The target is a lipoyl-binding domain-containing protein from an Actinomycetes bacterium.

Target sequence: MASLIEHGEDLLVPERMIVAPGVGVFRTIGLNENSKLEAGQTVGMLDGPGTSVPIVSPFSGNLTSIIVEDGERLREGQPVAWLRVN

Starting nanobody, numbered sequentially along the chain: QVQLQESGGGLVQAGGSLRLSCAASGSTYRIAKMGWYRQAPGKEREFVAGIRRSGRTNYADSVKGRFTISRDNDTVYLQMNSLKPEDTAVYYCAAGPFVNAVKEENFSYWGQGTQVTVSS

All structures and effects on binding described here are computational predictions, not measurements.

Trial 1 tests F98H, and the variant is predicted to bind less strongly than the parent sequence, here the starting nanobody. In CDR3, F98 lies against target N32, E33 and the strand from L63 to I66. Histidine is smaller and more polar, so it probably fills this partly hydrophobic site less well, although the variant cannot be placed reliably on the target.

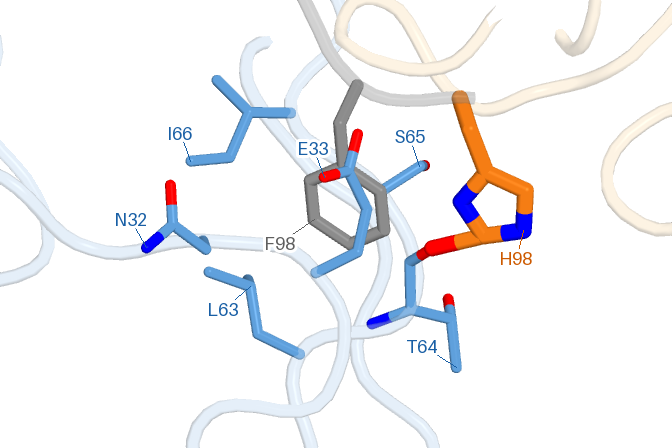
F98H beside target N32, E33 and L63 to I66, with the old side chain gray, the new one orange and target residues blue. Here and below, any dashes link polar atoms that lie close in one sampled model; the text follows the consensus of the predictions, so the two can differ.

In trial 2, the binder carrying G96S/N106D shows a predicted loss of affinity relative to the parent sequence. In CDR3, G96 has no stable target contact and N106 only grazes target E33. The variant's binding position is uncertain. Serine might restrict the loop, or aspartate might repel E33.

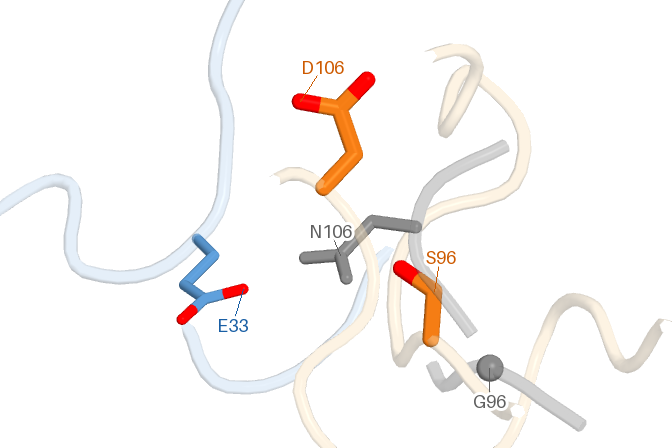
G96S/N106D with target E33.

Given R52Y in trial 3, binding is expected to improve, and the variant becomes the parent sequence. This CDR2 replacement gives up a salt bridge to target E69 but still rests against that residue. In CDR3, V99 gains contact with target I66, and V102 gains packing and a backbone hydrogen bond with target E33. The aromatic ring may allow CDR3 to settle more closely.

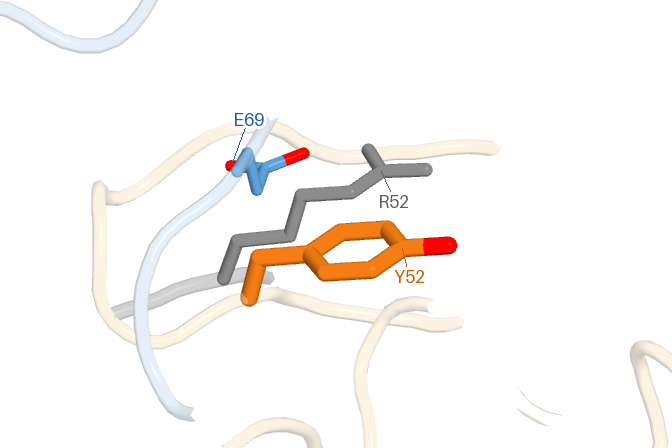
R52Y with target E69.

Trial 4 introduces Y52N/S54G/A101I, which is modelled to bind far worse than the parent sequence. It removes the Y52 ring and the S54 hydroxyl, which respectively pack against and hydrogen-bond to target E69, and enlarges binder A101 beside target E33. No dependable complex emerges, so a weaker hold on E69 is only one possible cause.

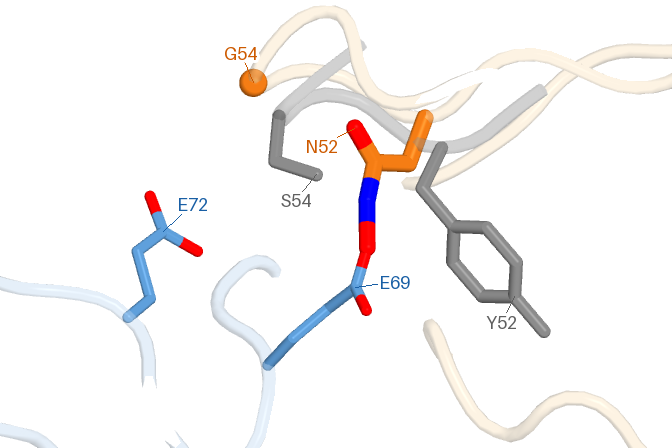
Y52N/S54G with target E69 and E72.

In trial 5, the R56P/N106L variant is predicted to bind much less strongly than the parent sequence. In CDR2, R56 packs against target E69 and forms a salt bridge with it, whereas binder N106 has no lasting contact. The new contacts are unresolved, but proline removes the charge and may also distort the backbone.

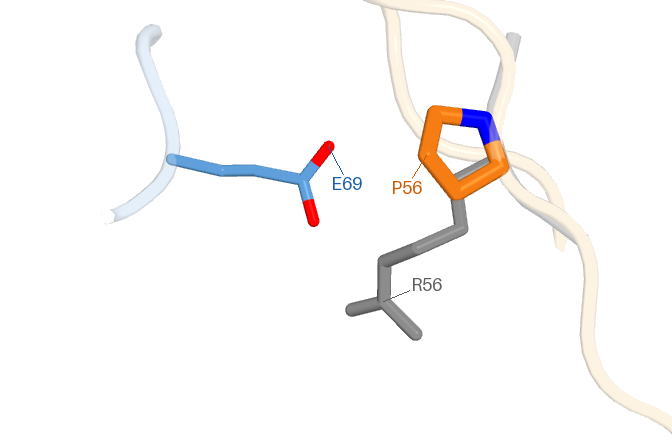
R56P near target E69, with the variant superimposed on the parent's pose.

Compared with the parent sequence, Y52R/N106D in trial 6 shows a computed loss of affinity. Binder R52 recovers its salt bridge to target E69, and D106 makes no persistent contact. However, binder V99 loses target I66, and V102 loses its packing with target N32 and its hydrogen bond to target E33. This largely reverses the contact gains of trial 3, suggesting that the salt bridge does not make up for the tyrosine here.

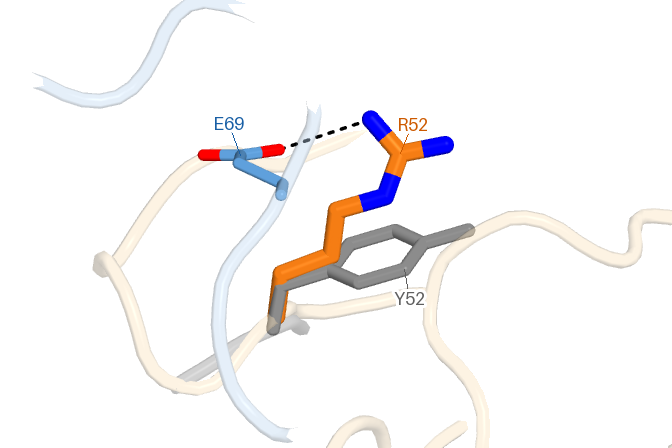
Y52R with target E69.

With Y52F/F98S in trial 7, binding is expected to be greatly diminished. Binder position 52 loses only a hydroxyl, while position 98 loses the entire ring that lies against target N32, E33 and L63 to I66. The latter seems the likelier cause in light of F98H, but the replacements are not separated and the variant has no reliable placement.

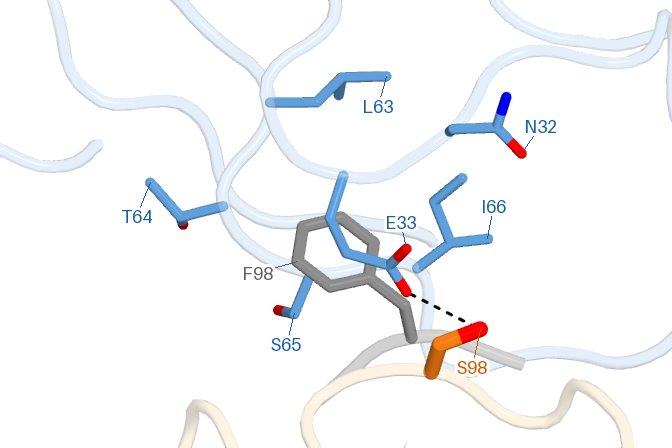
F98S with target N32, E33 and L63 to I66.

Versus the parent sequence, V99I/N100D in trial 8 is predicted to bind worse. Binder I99 packs along target I67, V68 and E69 but lacks valine's backbone hydrogen bond to I66. Binder D100 only brushes target T28, G30 and L31, where asparagine hydrogen-bonds to T28, and V102 releases target N32 and E33. Added bulk or a negative charge near an acidic surface may shift CDR3.

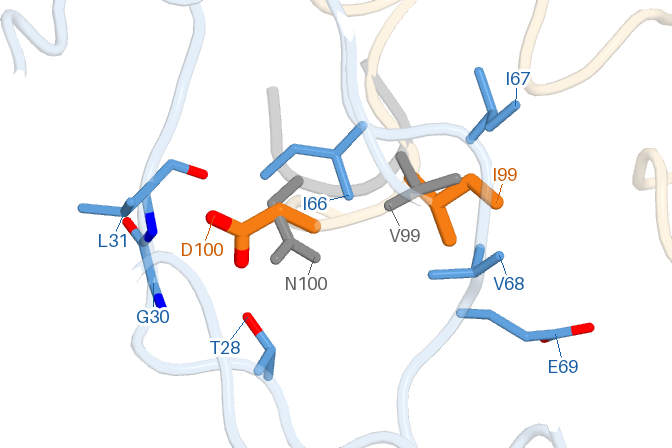
V99I/N100D with target T28, G30, L31 and I66 to E69.

In trial 9, the A32G/Y52R/V102K variant is predicted to bind about as strongly as the parent sequence, which is retained. Binder G32 scarcely reaches target I67, K102 loses valine's contacts with target N32 and E33, and R52 forms a salt bridge to target E69. Binder S54 loses its hydrogen bond to E69, and V99 its packing with target I66. Meanwhile, binder N100 leaves target T28 to pack against E69 and hydrogen-bond to the backbones of V68 and D70. Gains and losses appear to balance.

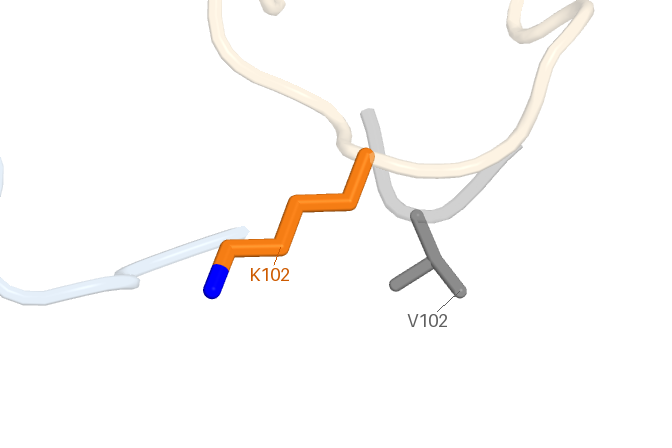
V102K with the parent superimposed on the new pose and no target residue near enough to draw.

The binder carrying R30K in trial 10 shows essentially no change in predicted affinity, and the parent sequence stays. In CDR1, lysine preserves the salt bridge to target E15 and the backbone hydrogen bond to target S65, and packs against E15, S65 and W82. Binder N100 loses its hydrogen bond to target T28. Either basic side chain seems to suit this site.

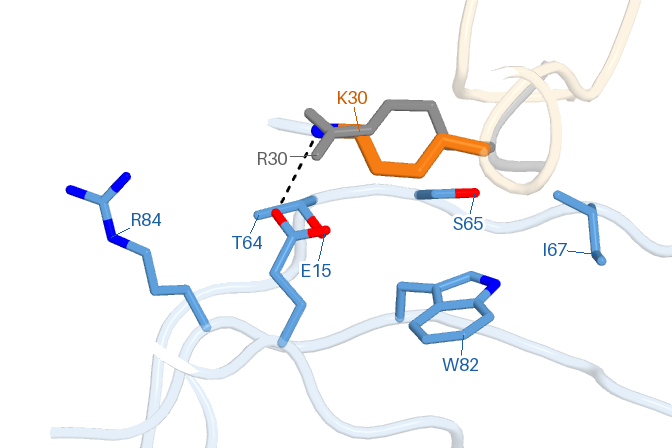
R30K with target E15, S65, W82 and R84.

Given R30N/Y52N in trial 11, binding is expected to fall sharply. Asparagine is short and neutral, so it can reproduce neither the salt bridge from binder R30 to target E15 nor the broad surface that Y52 offers target E69. Either loss could matter, and the variant's binding geometry remains undetermined.

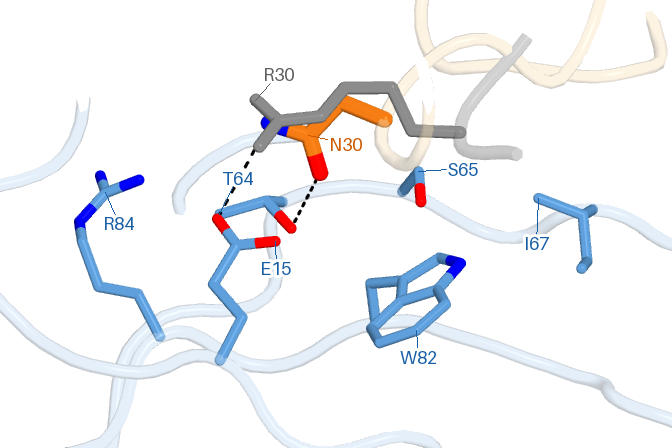
R30N with target E15, S65, W82 and R84.

Trial 12 tests V99Y, which is modelled to bind worse than the parent sequence. Tyrosine keeps the backbone pairing with target I66 and adds a hydrogen bond to target E69. However, it does not pack against I66, binder Y52 loses E69, and V102 loses target N32 and its hydrogen bond to target E33. The larger ring may displace its neighbours.

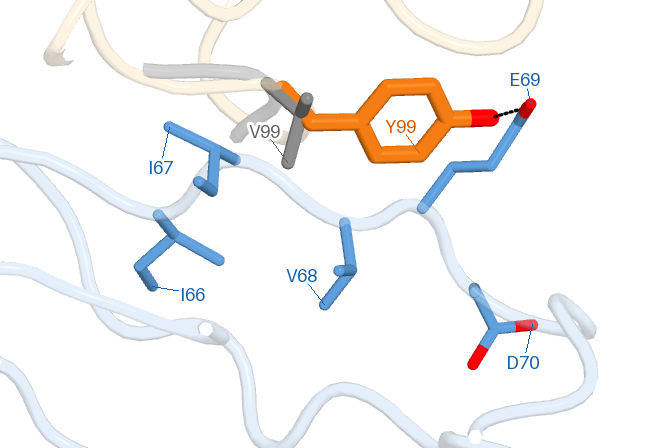
V99Y with target I66 to D70.

In trial 13, the R30G/N100E variant is predicted to bind far less strongly than the parent sequence. Glycine removes the charge that pairs with target E15, and glutamate replaces the asparagine that hydrogen-bonds to target T28. Both make the binder more negative, which may be unfavorable against this acidic surface, though no trustworthy complex is available to show it.

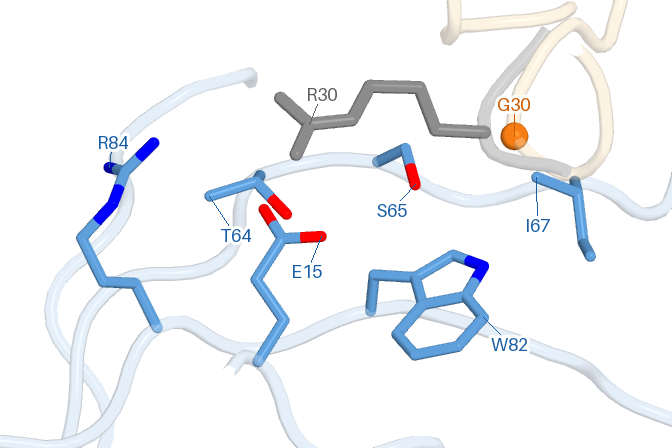
R30G with target E15, S65, W82 and R84.

In trial 14, the binder carrying R30K/P97L shows a predicted gain in affinity and becomes the parent sequence. Binder K30 keeps the salt bridge to target E15 and packs against W82, while remaining near the like-charged target R84. Binder L97 retains packing with target S65 and backbone pairing with I66. Both positions lose their hydrogen bonds to S65, and binder V102 leaves target N32 and E33. Since R30K alone is neutral, P97L probably contributes, by itself or together with lysine, but the contacts do not explain the gain.

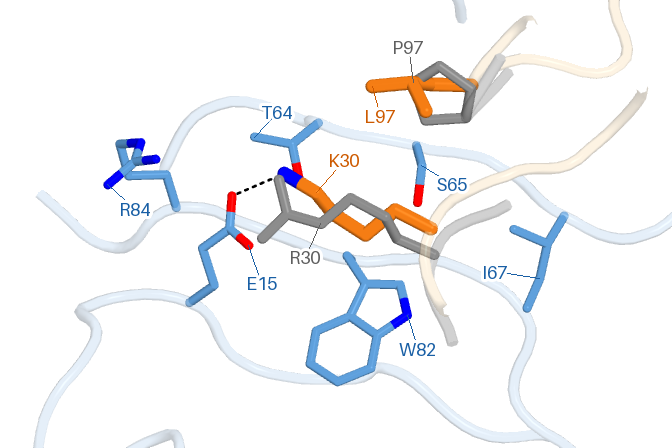
R30K/P97L with target E15, S65, W82 and R84.

With K30P/Y52G/L97Q in trial 15, binding is expected to be much weaker. Binder P30 touches target W82 but loses the E15 salt bridge, G52 hardly reaches target E69, and V99 stops packing against target I66. Binder Q97 keeps the backbone pairing with I66 and adds a hydrogen bond to target S65, while Y29 gains packing and hydrogen bonds with target T64. These additions apparently cannot offset the lost charge and packing.

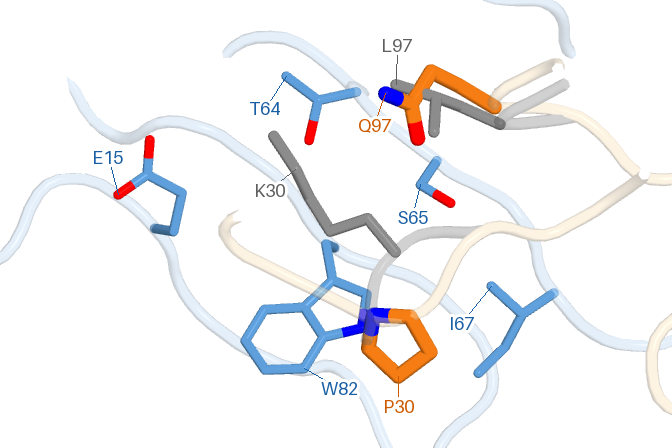
K30P/L97Q with target E15, T64, S65 and W82.

Versus the parent sequence, Y29Q/K30I/S54L in trial 16 is computed to bind far worse. The binder gives up the ring that rests on target W82, the charge that pairs with target E15 and the hydroxyl that bonds to target E69. The variant has no well-defined placement, and the loss cannot be assigned to any one replacement.

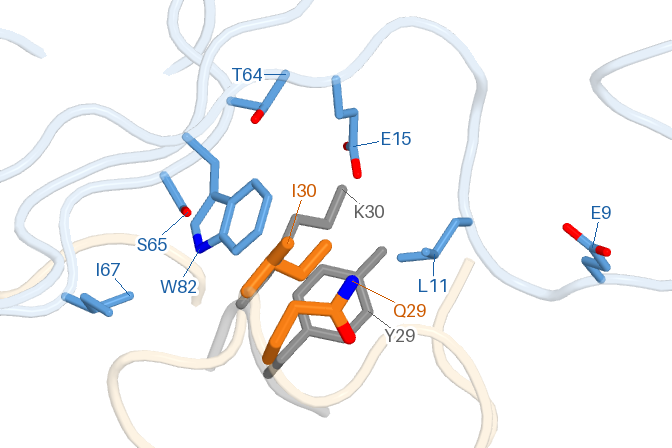
Y29Q/K30I with target E15, T64, S65 and W82.

In trial 17, the A32G/G96A/K103R variant is predicted to bind more strongly than the parent sequence and takes its place. Binder G32 only grazes target I67, against which alanine packs, and positions 96 and 103 have no stable target contact before or after. The contacts therefore do not account for the improvement, which might reflect a change in loop shape or flexibility.

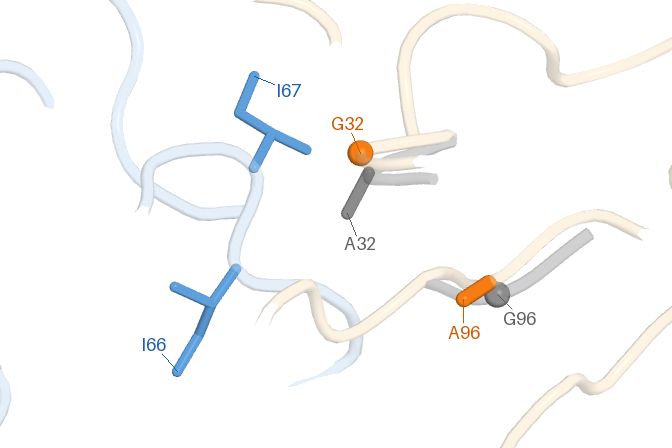
A32G/G96A with target I66 and I67.

Compared with the parent sequence, Y29W/G32K in trial 18 shows a large predicted loss of affinity. Both replacements enlarge CDR1 residues, Y29 against target W82 and G32 beside target I67. Crowding, or a charge next to the hydrophobic I67, is a plausible cause, although the new arrangement is uncertain.

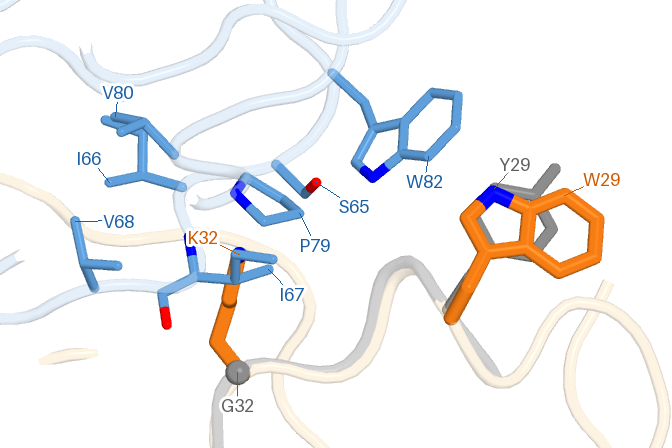
Y29W/G32K near target S65 to V68 and W82, with the variant superimposed on the parent's pose.

Given R53W/F98K in trial 19, binding is expected to be greatly diminished. A rigid, bulky ring replaces the flexible binder R53 against target I67, and a charged chain replaces the F98 ring along target L63 to I66. The variant cannot be positioned reliably. The result agrees with the other losses of F98, but R53W may also contribute.

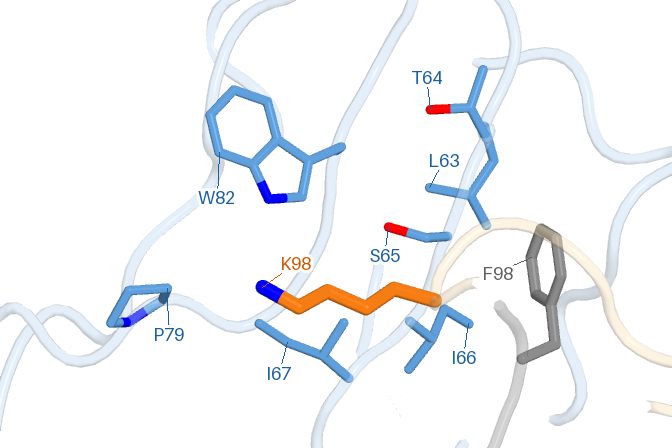
F98K near target L63 to I67 and W82, with the variant superimposed on the parent's pose.

The best design overall comes from trial 17. It carries R30K/A32G/R52Y/G96A/P97L/K103R and is predicted to bind far better than the starting nanobody, with a confidently modelled interface.

Final sequence: QVQLQESGGGLVQAGGSLRLSCAASGSTYKIGKMGWYRQAPGKEREFVAGIYRSGRTNYADSVKGRFTISRDNDTVYLQMNSLKPEDTAVYYCAAALFVNAVREENFSYWGQGTQVTVSS

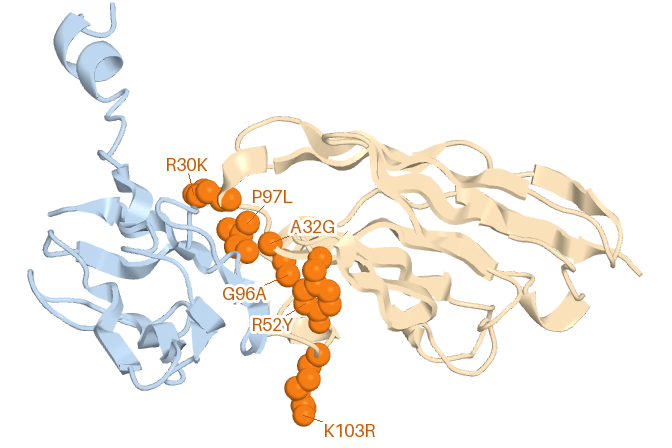
The final complex, with the target pale blue, the binder pale orange and side chains that differ from the start as orange spheres.

Against this target, the predictions favor a CDR3 that runs along target L63 to E69, with binder L97 and V99 pairing with the backbone of I66. Between them, phenylalanine is preferred at position 98, as every variant without it fares worse. At position 99, compact valine is favored over tyrosine.

Around this core, the favored binder has lysine or arginine at position 30 for target E15, Y29 against target W82, and R53 against target I67. Target E69 is best served by tyrosine packing from binder position 52 and a salt bridge from R56, with the small S54 nearby against target E72. Binder position 32 accommodates alanine or glycine. Support for these choices at positions 29, 32, 53, 54 and 56, and for needing a charge at 30, comes only from contacts and combined replacements. The predictions disfavor polar residues at 98, added bulk at 99 and, more tentatively, a neutral residue at 30, a small one at 52, a large one at 32 and new acidic residues in CDR3.